A lone tyrosine stands out in a stretch otherwise rich in glycine, serine and valine. That stretch is the binding site on our target, a DUF4333 domain-containing protein from Mycobacteroides. Nothing here has been tested at the bench: structures and effects on binding all come from a model.

Target sequence: MLSAARASTLTATLFLAGCSVGEVGYSSEVQVSSDKLASSVKQWLVDHDYEAKMVSCAGNLSGVAGAIQKCVMTSPDSSERGVTVTVNKVEGTAIDYDIRLDK

Starting minibinder, 94 residues: QNPPLLFVFKFRAVFRDQNGGSVEVEFEIRVPVEEDDEVEVQIVIEDFEETEDGDGRILFRIQLLIIFIIRDSDGNLEIRHFKFEFEFYVEPPQ

The two are predicted to dock like this:
């Protein structure tokens, strides 16, 4: 099943007197914003019977297999525990990741 | 309400003159998308200008239009576009 993010070919014929286009390159990826990631991690924790008062993440989660992001769960007693998010696979805009509480 | 997924598009181009000079253009666009959205990107060069100044230098002006076509899982379309303009001088051939 192929994901449908498509990049169009650069189609302009460009005439530049004394200038030429040497290299053109582009790339794309989907990322989970840090706020969206924090919300998802918090929901996962609640679903697994942890009392998560707050979750904050160090940054966005890159949509690349094997990418890692670190988050911190804060409990109602103000104790903190690390959370590690690891991307398993990416298909288009669908990012499949695992959530694990740090020891 | 929900913080978004981000479709991150990076673009790089190198323009070279006949005297061995070069200019590199690089930019990044972040577009919010939802899960199961399909994204198509089109890159269009819209304009080019050439102007000689009093020193004999040639000014090149290039406009890029970057078009994002986003289709959601219900088939609805959102079209977003971004325009970038950049200029550089080249020395005339001597």

The binder's first strand lies alongside this stretch, joined to it by backbone hydrogen bonds. Each round makes swaps in the binder and compares the result with the reference, the best design so far, which is initially the starting sequence.

What does Pro3Met+Leu5Tyr+Glu38Arg do in round 1?

Prediction: A loss. In the reference, binder Pro3 rests against target Asp35 and Lys36, Leu5 against target Val30, Val32 and Lys36, and Glu38 grazes target Ala4. The variant cannot be placed reliably, so its contacts are unknown. Tyrosine may be too bulky for the leucine's niche.

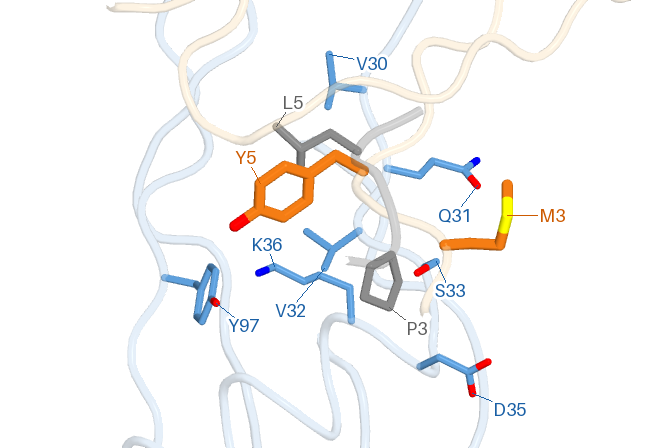
Leu5Tyr and Pro3Met near target Val30, Val32, Asp35 and Lys36, with old side chains gray, new ones orange and target residues blue. Here and below, any dashes link polar atoms that lie close in one sampled model; the text follows the consensus of the predictions, so the two can differ.

How does Phe9His+Phe11His+Glu38Thr fare in round 2?

Prediction: A large loss, again with no trustworthy arrangement of the chains. Binder Phe9 and Phe11 normally cover target Tyr26 and Val24. Histidine keeps a ring but is more polar, which probably suits these hydrophobic partners poorly. Glu38 has little contact to lose.

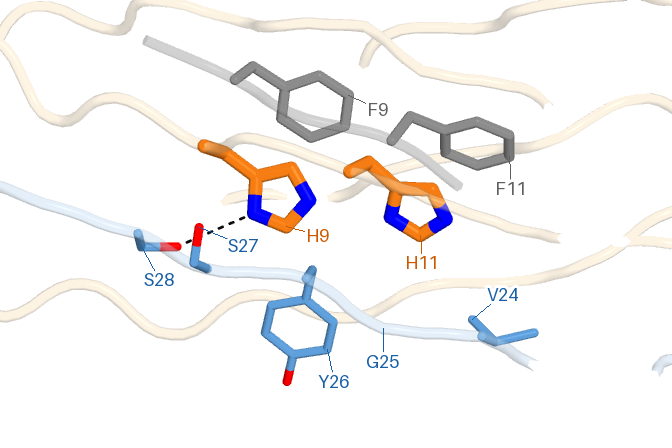
Phe9His and Phe11His beside target Val24 and Tyr26.

What follows from Leu6Phe+Arg12Leu in round 3?

Prediction: The variant binds worse, and its position is uncertain. Binder Leu6 and Arg12 pair through their backbones with target Gln31 and Gly25. Arg12 also makes a salt bridge to target Glu23, which leucine cannot reproduce, and that may matter in this reference.

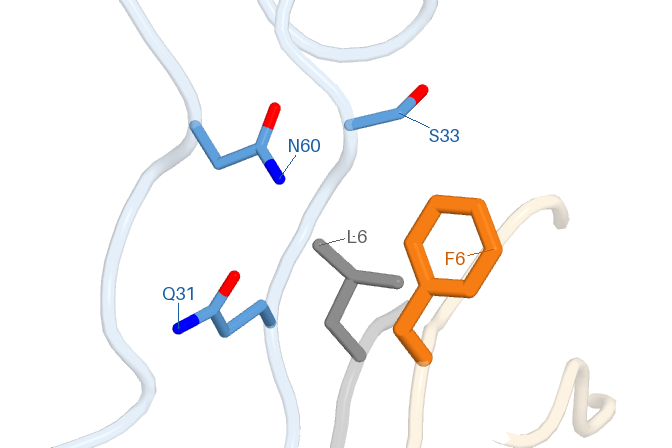
Leu6Phe near target Gln31, Ser33 and Asn60.

What about Leu6Arg+Phe7Ser in round 4?

Prediction: Highly damaging, with no dependable model of the complex. Arginine brings charge to the binder position paired with target Gln31, while serine removes the ring lying against target Ser28. Losing neighboring hydrophobic side chains could weaken the interface or the binder's own fold.

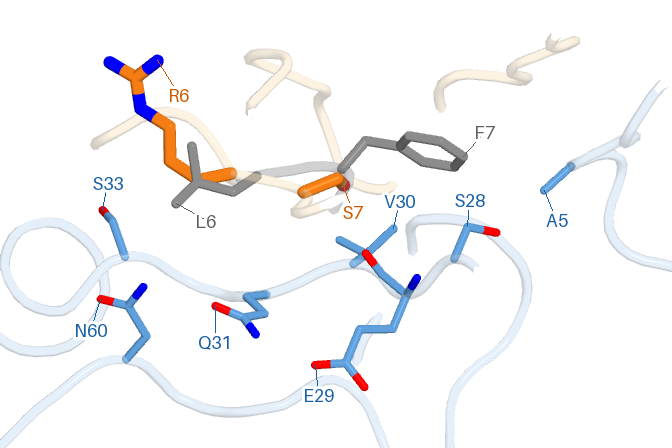
Leu6Arg and Phe7Ser, laid onto the earlier design's pose, near target Ser28, Val30 and Gln31.

Where does Pro3Gln+Arg16Tyr+Gln18Asn lead in round 5?

Prediction: Tolerated, with essentially no change, so the reference stays. Binder Gln3 still meets target Asp35 and Lys36. Tyr16 keeps the backbone bond to target Ser20 and leans on target Gly22, while Asn18 loses the backbone bond to target Gly18. These small changes may offset one another.

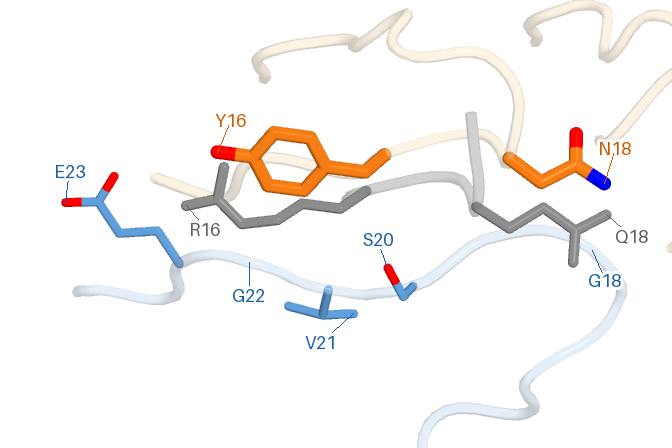
Arg16Tyr and Gln18Asn near target Gly18, Ser20 and Gly22.

What is the effect of Asp17Ala+Phe48Lys in round 6?

Prediction: A gain, and this variant becomes the reference. Binder Asp17 only brushes target Gly18 and Cys19 beforehand, and neither new residue holds a lasting contact, so local contacts do not explain the result. The binder resettles: its Phe7 and Val41 reach target Leu10, Val41 pairs with target Thr11, and its Phe60 and Phe88 leave target Ala17 and Cys19.

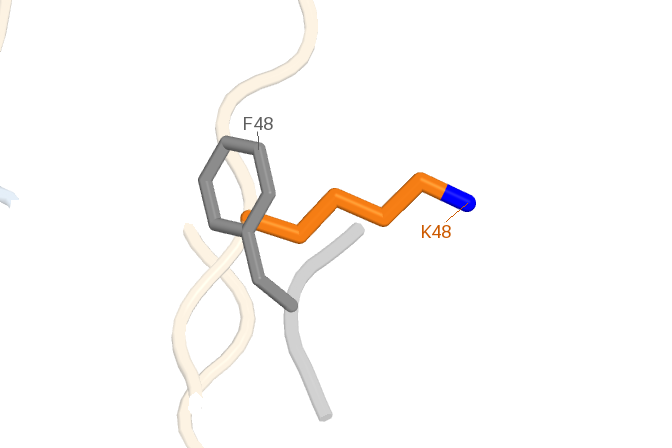
Phe48Lys, with the old binder laid onto the new pose and no target residue close enough to draw.

How does Pro4Asp+Leu6Phe+Val14Arg compare in round 7?

Prediction: Advantageous, and all three swaps carry forward. Binder Asp4 adds backbone pairing with target Ser33, plausibly because it has the amide hydrogen that proline lacks, and rests against target Lys36. Phe6 keeps the backbone bond to target Gln31. Arg14 trades a backbone bond to target Glu23 for a salt bridge with it. The binder also moves, and no single swap can take the credit.

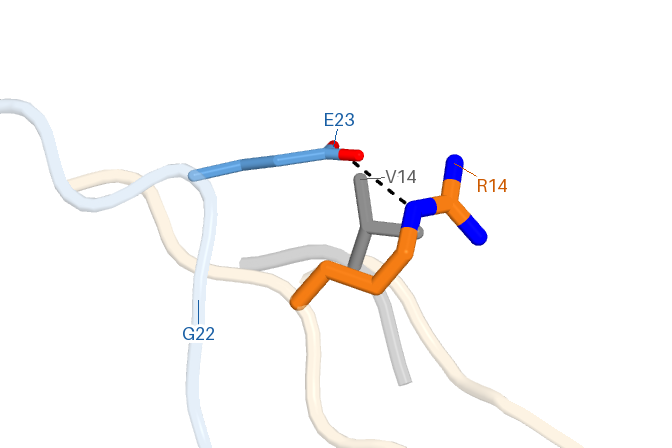
Val14Arg beside target Gly22 and Glu23.

What happens with Pro3Tyr+Val8Glu+Glu46Ile in round 8?

Prediction: The design binds worse. Binder Glu8 hydrogen-bonds to target Gln31 but, unlike valine, puts a negative charge beside target Glu29, where repulsion is likely. Tyr3 preserves the bond to target Ser33, while Ile46 gives up contact with target Phe15. Binder Arg14 also loses its salt bridge as the chains rearrange.

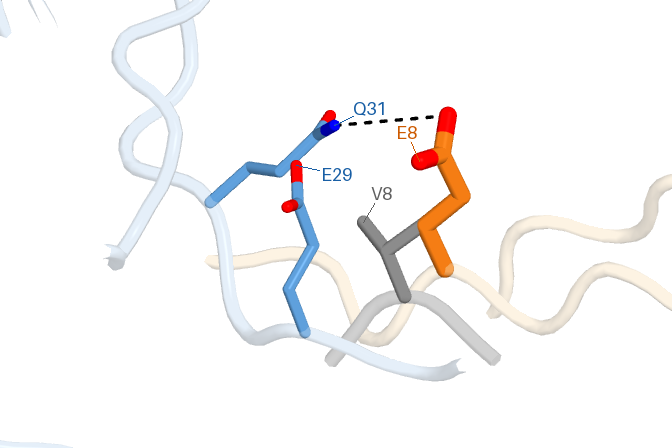
Val8Glu beside target Glu29 and Gln31.

What does round 9 show for Phe6His+Arg14Lys+Ile43Leu?

Prediction: A large loss. Binder His6 retains its backbone bond to target Gln31, but Lys14 pairs with the target's backbone without bridging to Glu23. Binder Ile43 touches target Leu10 and Ala12 and pairs with Thr11 and Thr13, whereas Leu43 merely skims that segment. Even swaps that preserve charge or size can alter the fit.

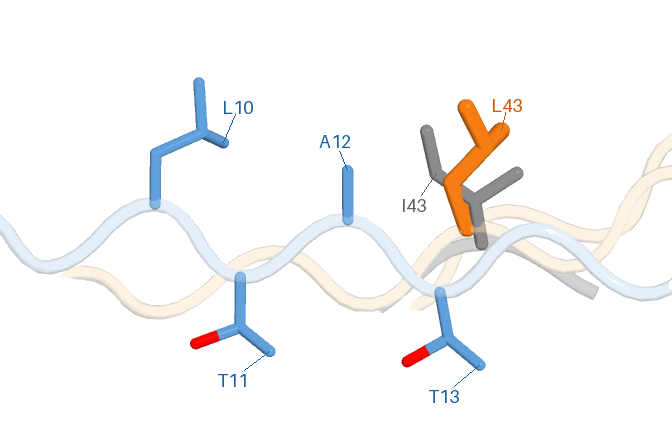
Ile43Leu near target Leu10, Thr11, Ala12 and Thr13.

How does the binder respond to Val8Leu+Ile45Trp in round 10?

Prediction: Damaging. Binder Leu8 keeps valine's contacts and adds packing against target Glu29. Trp45 retains target Leu14 and reaches Leu16, but forfeits isoleucine's backbone bonds to target Thr13 and Phe15. The large ring may push the strands apart, though Leu8 could share the blame.

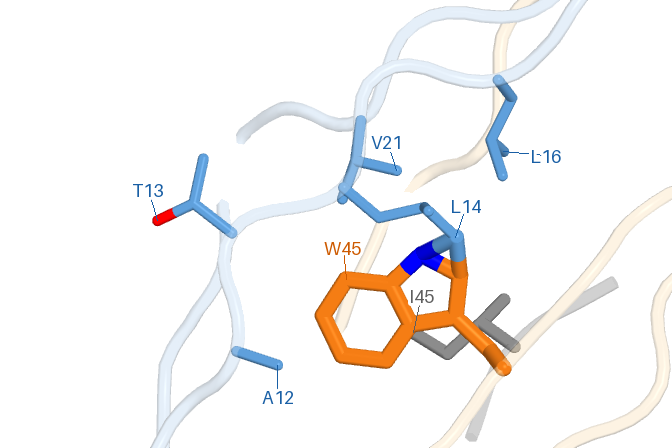
Ile45Trp near target Thr13, Leu14 and Leu16.

What comes of Arg12Leu+Glu46Met in round 11?

Prediction: The variant binds better and becomes the reference. Binder Leu12 keeps its backbone bond to target Gly25 but drops arginine's bond to the backbone of target Glu23, and Met46 lets go of target Phe15. These losses do not explain the gain. The accompanying movement might, since binder Leu5, Phe6 and Phe7 now settle against target Thr93, Gln31 and Val30, respectively. Arg12Leu was part of a loss in round 3, but there Arg12 still supplied a salt bridge.

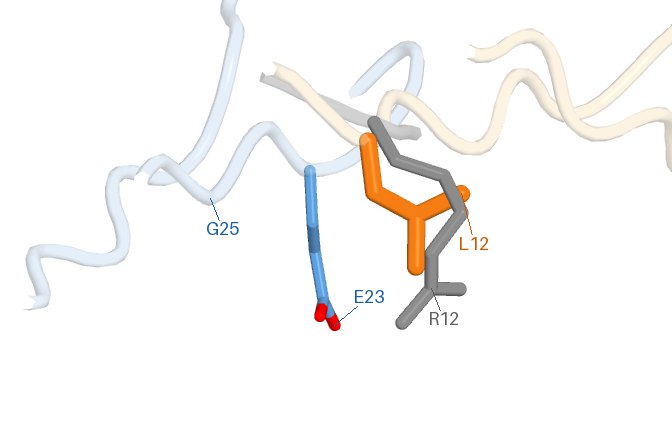
Arg12Leu beside target Glu23 and Gly25.

How does Gln18Ala+Ile43Leu perform in round 12?

Prediction: Much worse binding. Binder position 18 has no persistent target contact before or after, so suspicion falls on Leu43, which loses isoleucine's hold on target Val24. Isoleucine branches next to the backbone and favors strands, which may matter here. The contacts just described for binder Leu5, Phe6 and Phe7 also disappear.

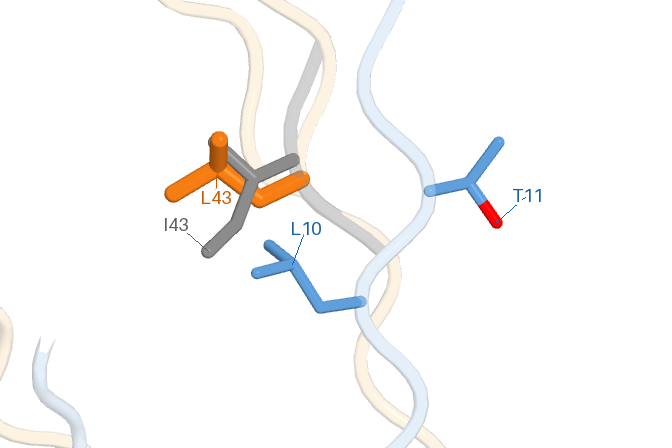
Ile43Leu near target Leu10 and Thr11, with the old binder laid onto the new pose.

What does Phe11Gly+Asp36Arg bring in round 13?

Prediction: A loss. Binder Phe11 lies against target Tyr26, which glycine can hardly reach, while Arg36 maintains the backbone-mediated bond to target Thr93. The missing ring is the likelier cause, consistent with round 2, and glycine's flexibility may also loosen the strand.

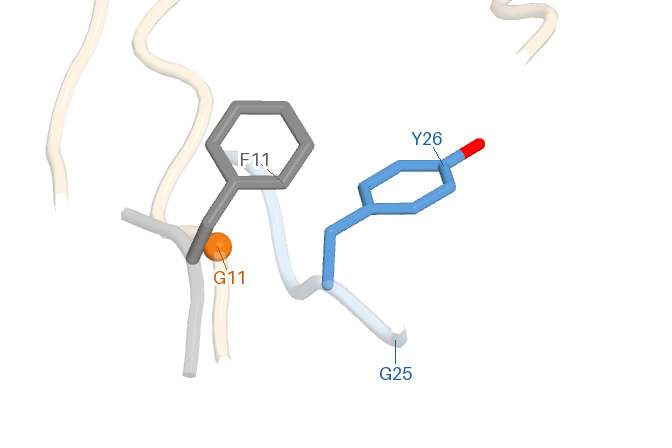
Phe11Gly beside target Gly25 and Tyr26, with the old binder laid onto the new pose.

Where does Phe15Val+Val33Ala+Asp36Gln leave the design in round 14?

Prediction: With a severe loss. Binder Phe15 reaches target Leu14, but the shorter valine only grazes target Ser20, and neighboring Arg16 loses its backbone bond to target Val21. Ala33 sheds a faint contact with target Thr93, while Gln36 stays bonded to it. Reduced hydrophobic cover at position 15 is a plausible cause.

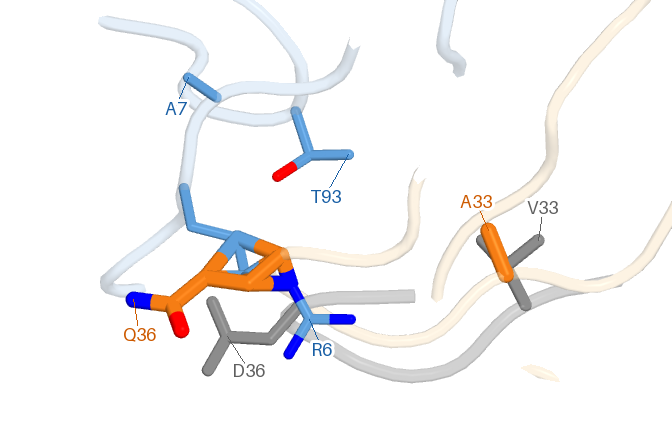
Asp36Gln and Val33Ala near target Arg6, Ala7 and Thr93.

What is the outcome of Val8Leu+Lys48Val in round 15?

Prediction: Strongly damaging. Binder Leu8 lies against target Glu29 instead of Gln31. In this reference binder Lys48 extends across target Leu16 and Val21, whereas valine meets target Cys19 instead. Lysine's long hydrocarbon stem may serve as a packing surface that valine cannot match.

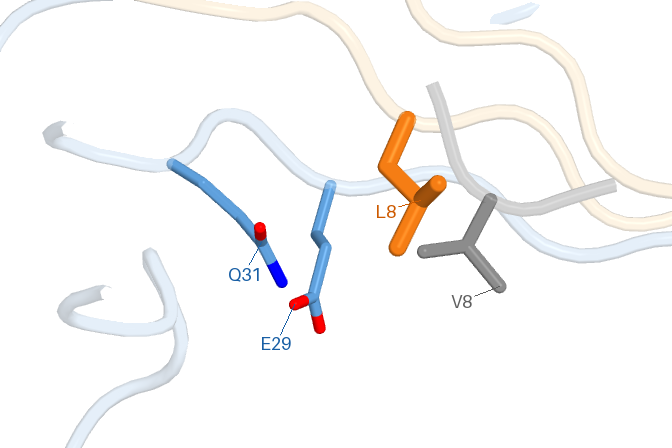
Val8Leu beside target Glu29 and Gln31.

What does Lys10Arg+Arg30Pro do in round 16?

Prediction: It binds worse. Binder Arg10 keeps the backbone bond to target Ser27 and adds a salt bridge to target Glu29, but binder Leu5, Phe6 and Phe7 slip off target Thr93, Gln31 and Val30. Position 30 makes no lasting target contact either way, although proline could disturb the binder's second strand.

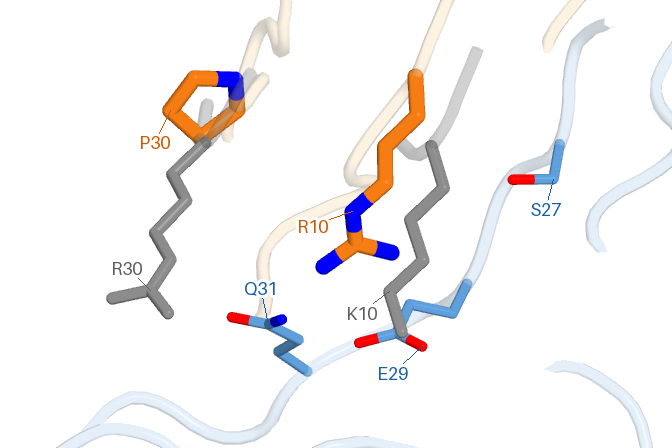
Lys10Arg and Arg30Pro near target Ser27, Glu29 and Gln31.

How does Val8Leu+Lys10Arg+Phe15Leu turn out in round 17?

Prediction: A large loss. Binder Leu8 again exchanges target Gln31 for Glu29, Arg10 pairs with target Ser27 without a salt bridge, and Leu15 still touches target Leu14. These modest changes explain little, though binder Pro3 and Phe6 also lose their hold on target Ser33.

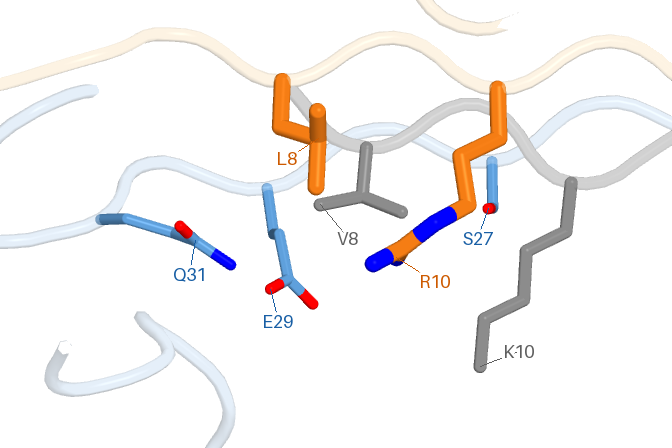
Val8Leu and Lys10Arg beside target Ser27, Glu29 and Gln31.

What about Lys10Arg+Ile43Leu in round 18?

Prediction: Damaging. Binder Arg10 bridges to target Glu29, and Leu43 leaves target Val24 to pair with the backbone of target Phe15. Binder Leu5, Phe6 and Phe7 slip as in round 16. New polar bonds apparently do not make up for the disturbed packing.

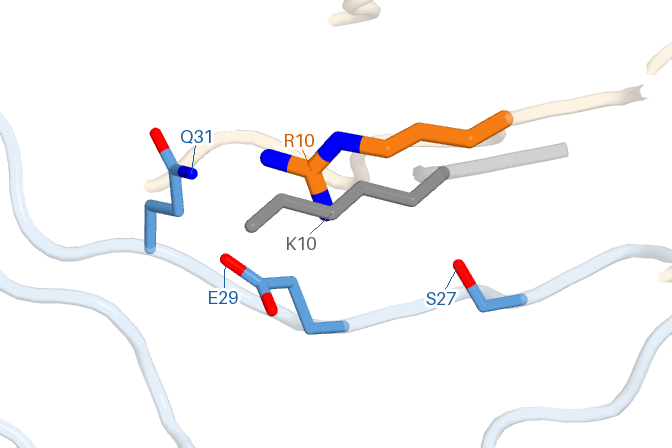
Lys10Arg beside target Ser27, Glu29 and Gln31.

What does Val8Leu+Asn19Asp+Gln63Arg yield in round 19?

Prediction: Far worse binding, with no reliable placement on the target. Binder Asn19 and Gln63 have no regular target contacts in the reference, while Val8 pairs with target Glu29 and touches Gln31. Every variant carrying Leu8 is predicted to bind worse, suggesting that the compact valine fits better, though that swap is never tested alone.

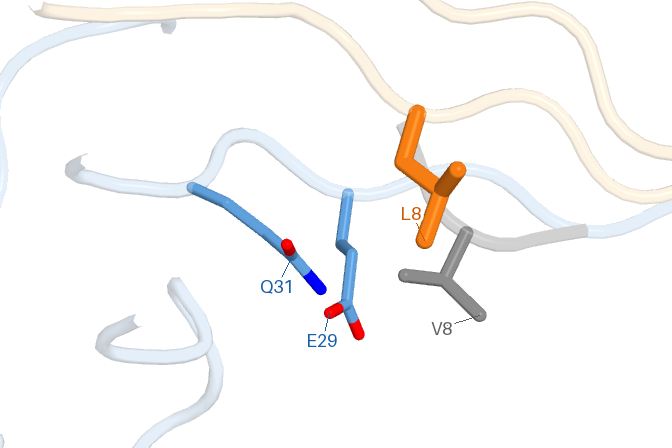
Val8Leu near target Glu29 and Gln31.

The best design is the round 11 reference, carrying Pro4Asp+Leu6Phe+Arg12Leu+Val14Arg+Asp17Ala+Glu46Met+Phe48Lys. It is predicted to bind far better than the start, with a confidently modelled interface.

Final sequence: QNPDLFFVFKFLARFRAQNGGSVEVEFEIRVPVEEDDEVEVQIVIMDKEETEDGDGRILFRIQLLIIFIIRDSDGNLEIRHFKFEFEFYVEPPQ

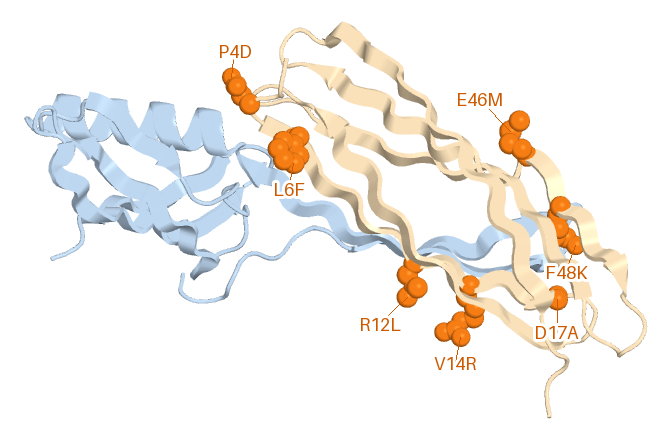
The whole final complex, with the target pale blue, the binder pale orange and side chains that differ from the start as orange spheres.

The predictions favor a binder that pairs like a zipper with the target's strand, from binder Asp4 at target Ser33 to binder Arg16 at target Val21. Hydrophobic side chains reinforce that seam: binder Leu5 and Phe7 against target Val30 and Thr93, Phe9 and Phe11 against target Tyr26, and Phe15 against target Leu14. Compact valine is favored at binder position 8, beside target Gln31. Arginine near target Glu23 supplies a complementary charge, with binder Arg16 making the salt bridge in the final model.

On the binder's third strand, the predictions favor Val41 against target Tyr26, Ile43 against target Val24, Ile45 against target Leu14, Phe15 and Leu16, and a long side chain such as Lys48 across target Leu16 and Val21. Because swaps always come in groups, the warnings are inferences. The predictions argue against shrinking the first strand's phenylalanines or making them polar, placing an acid beside target Glu29, using leucine at binder position 8 or 43 or tryptophan at 45, and adding a salt bridge at the expense of packing.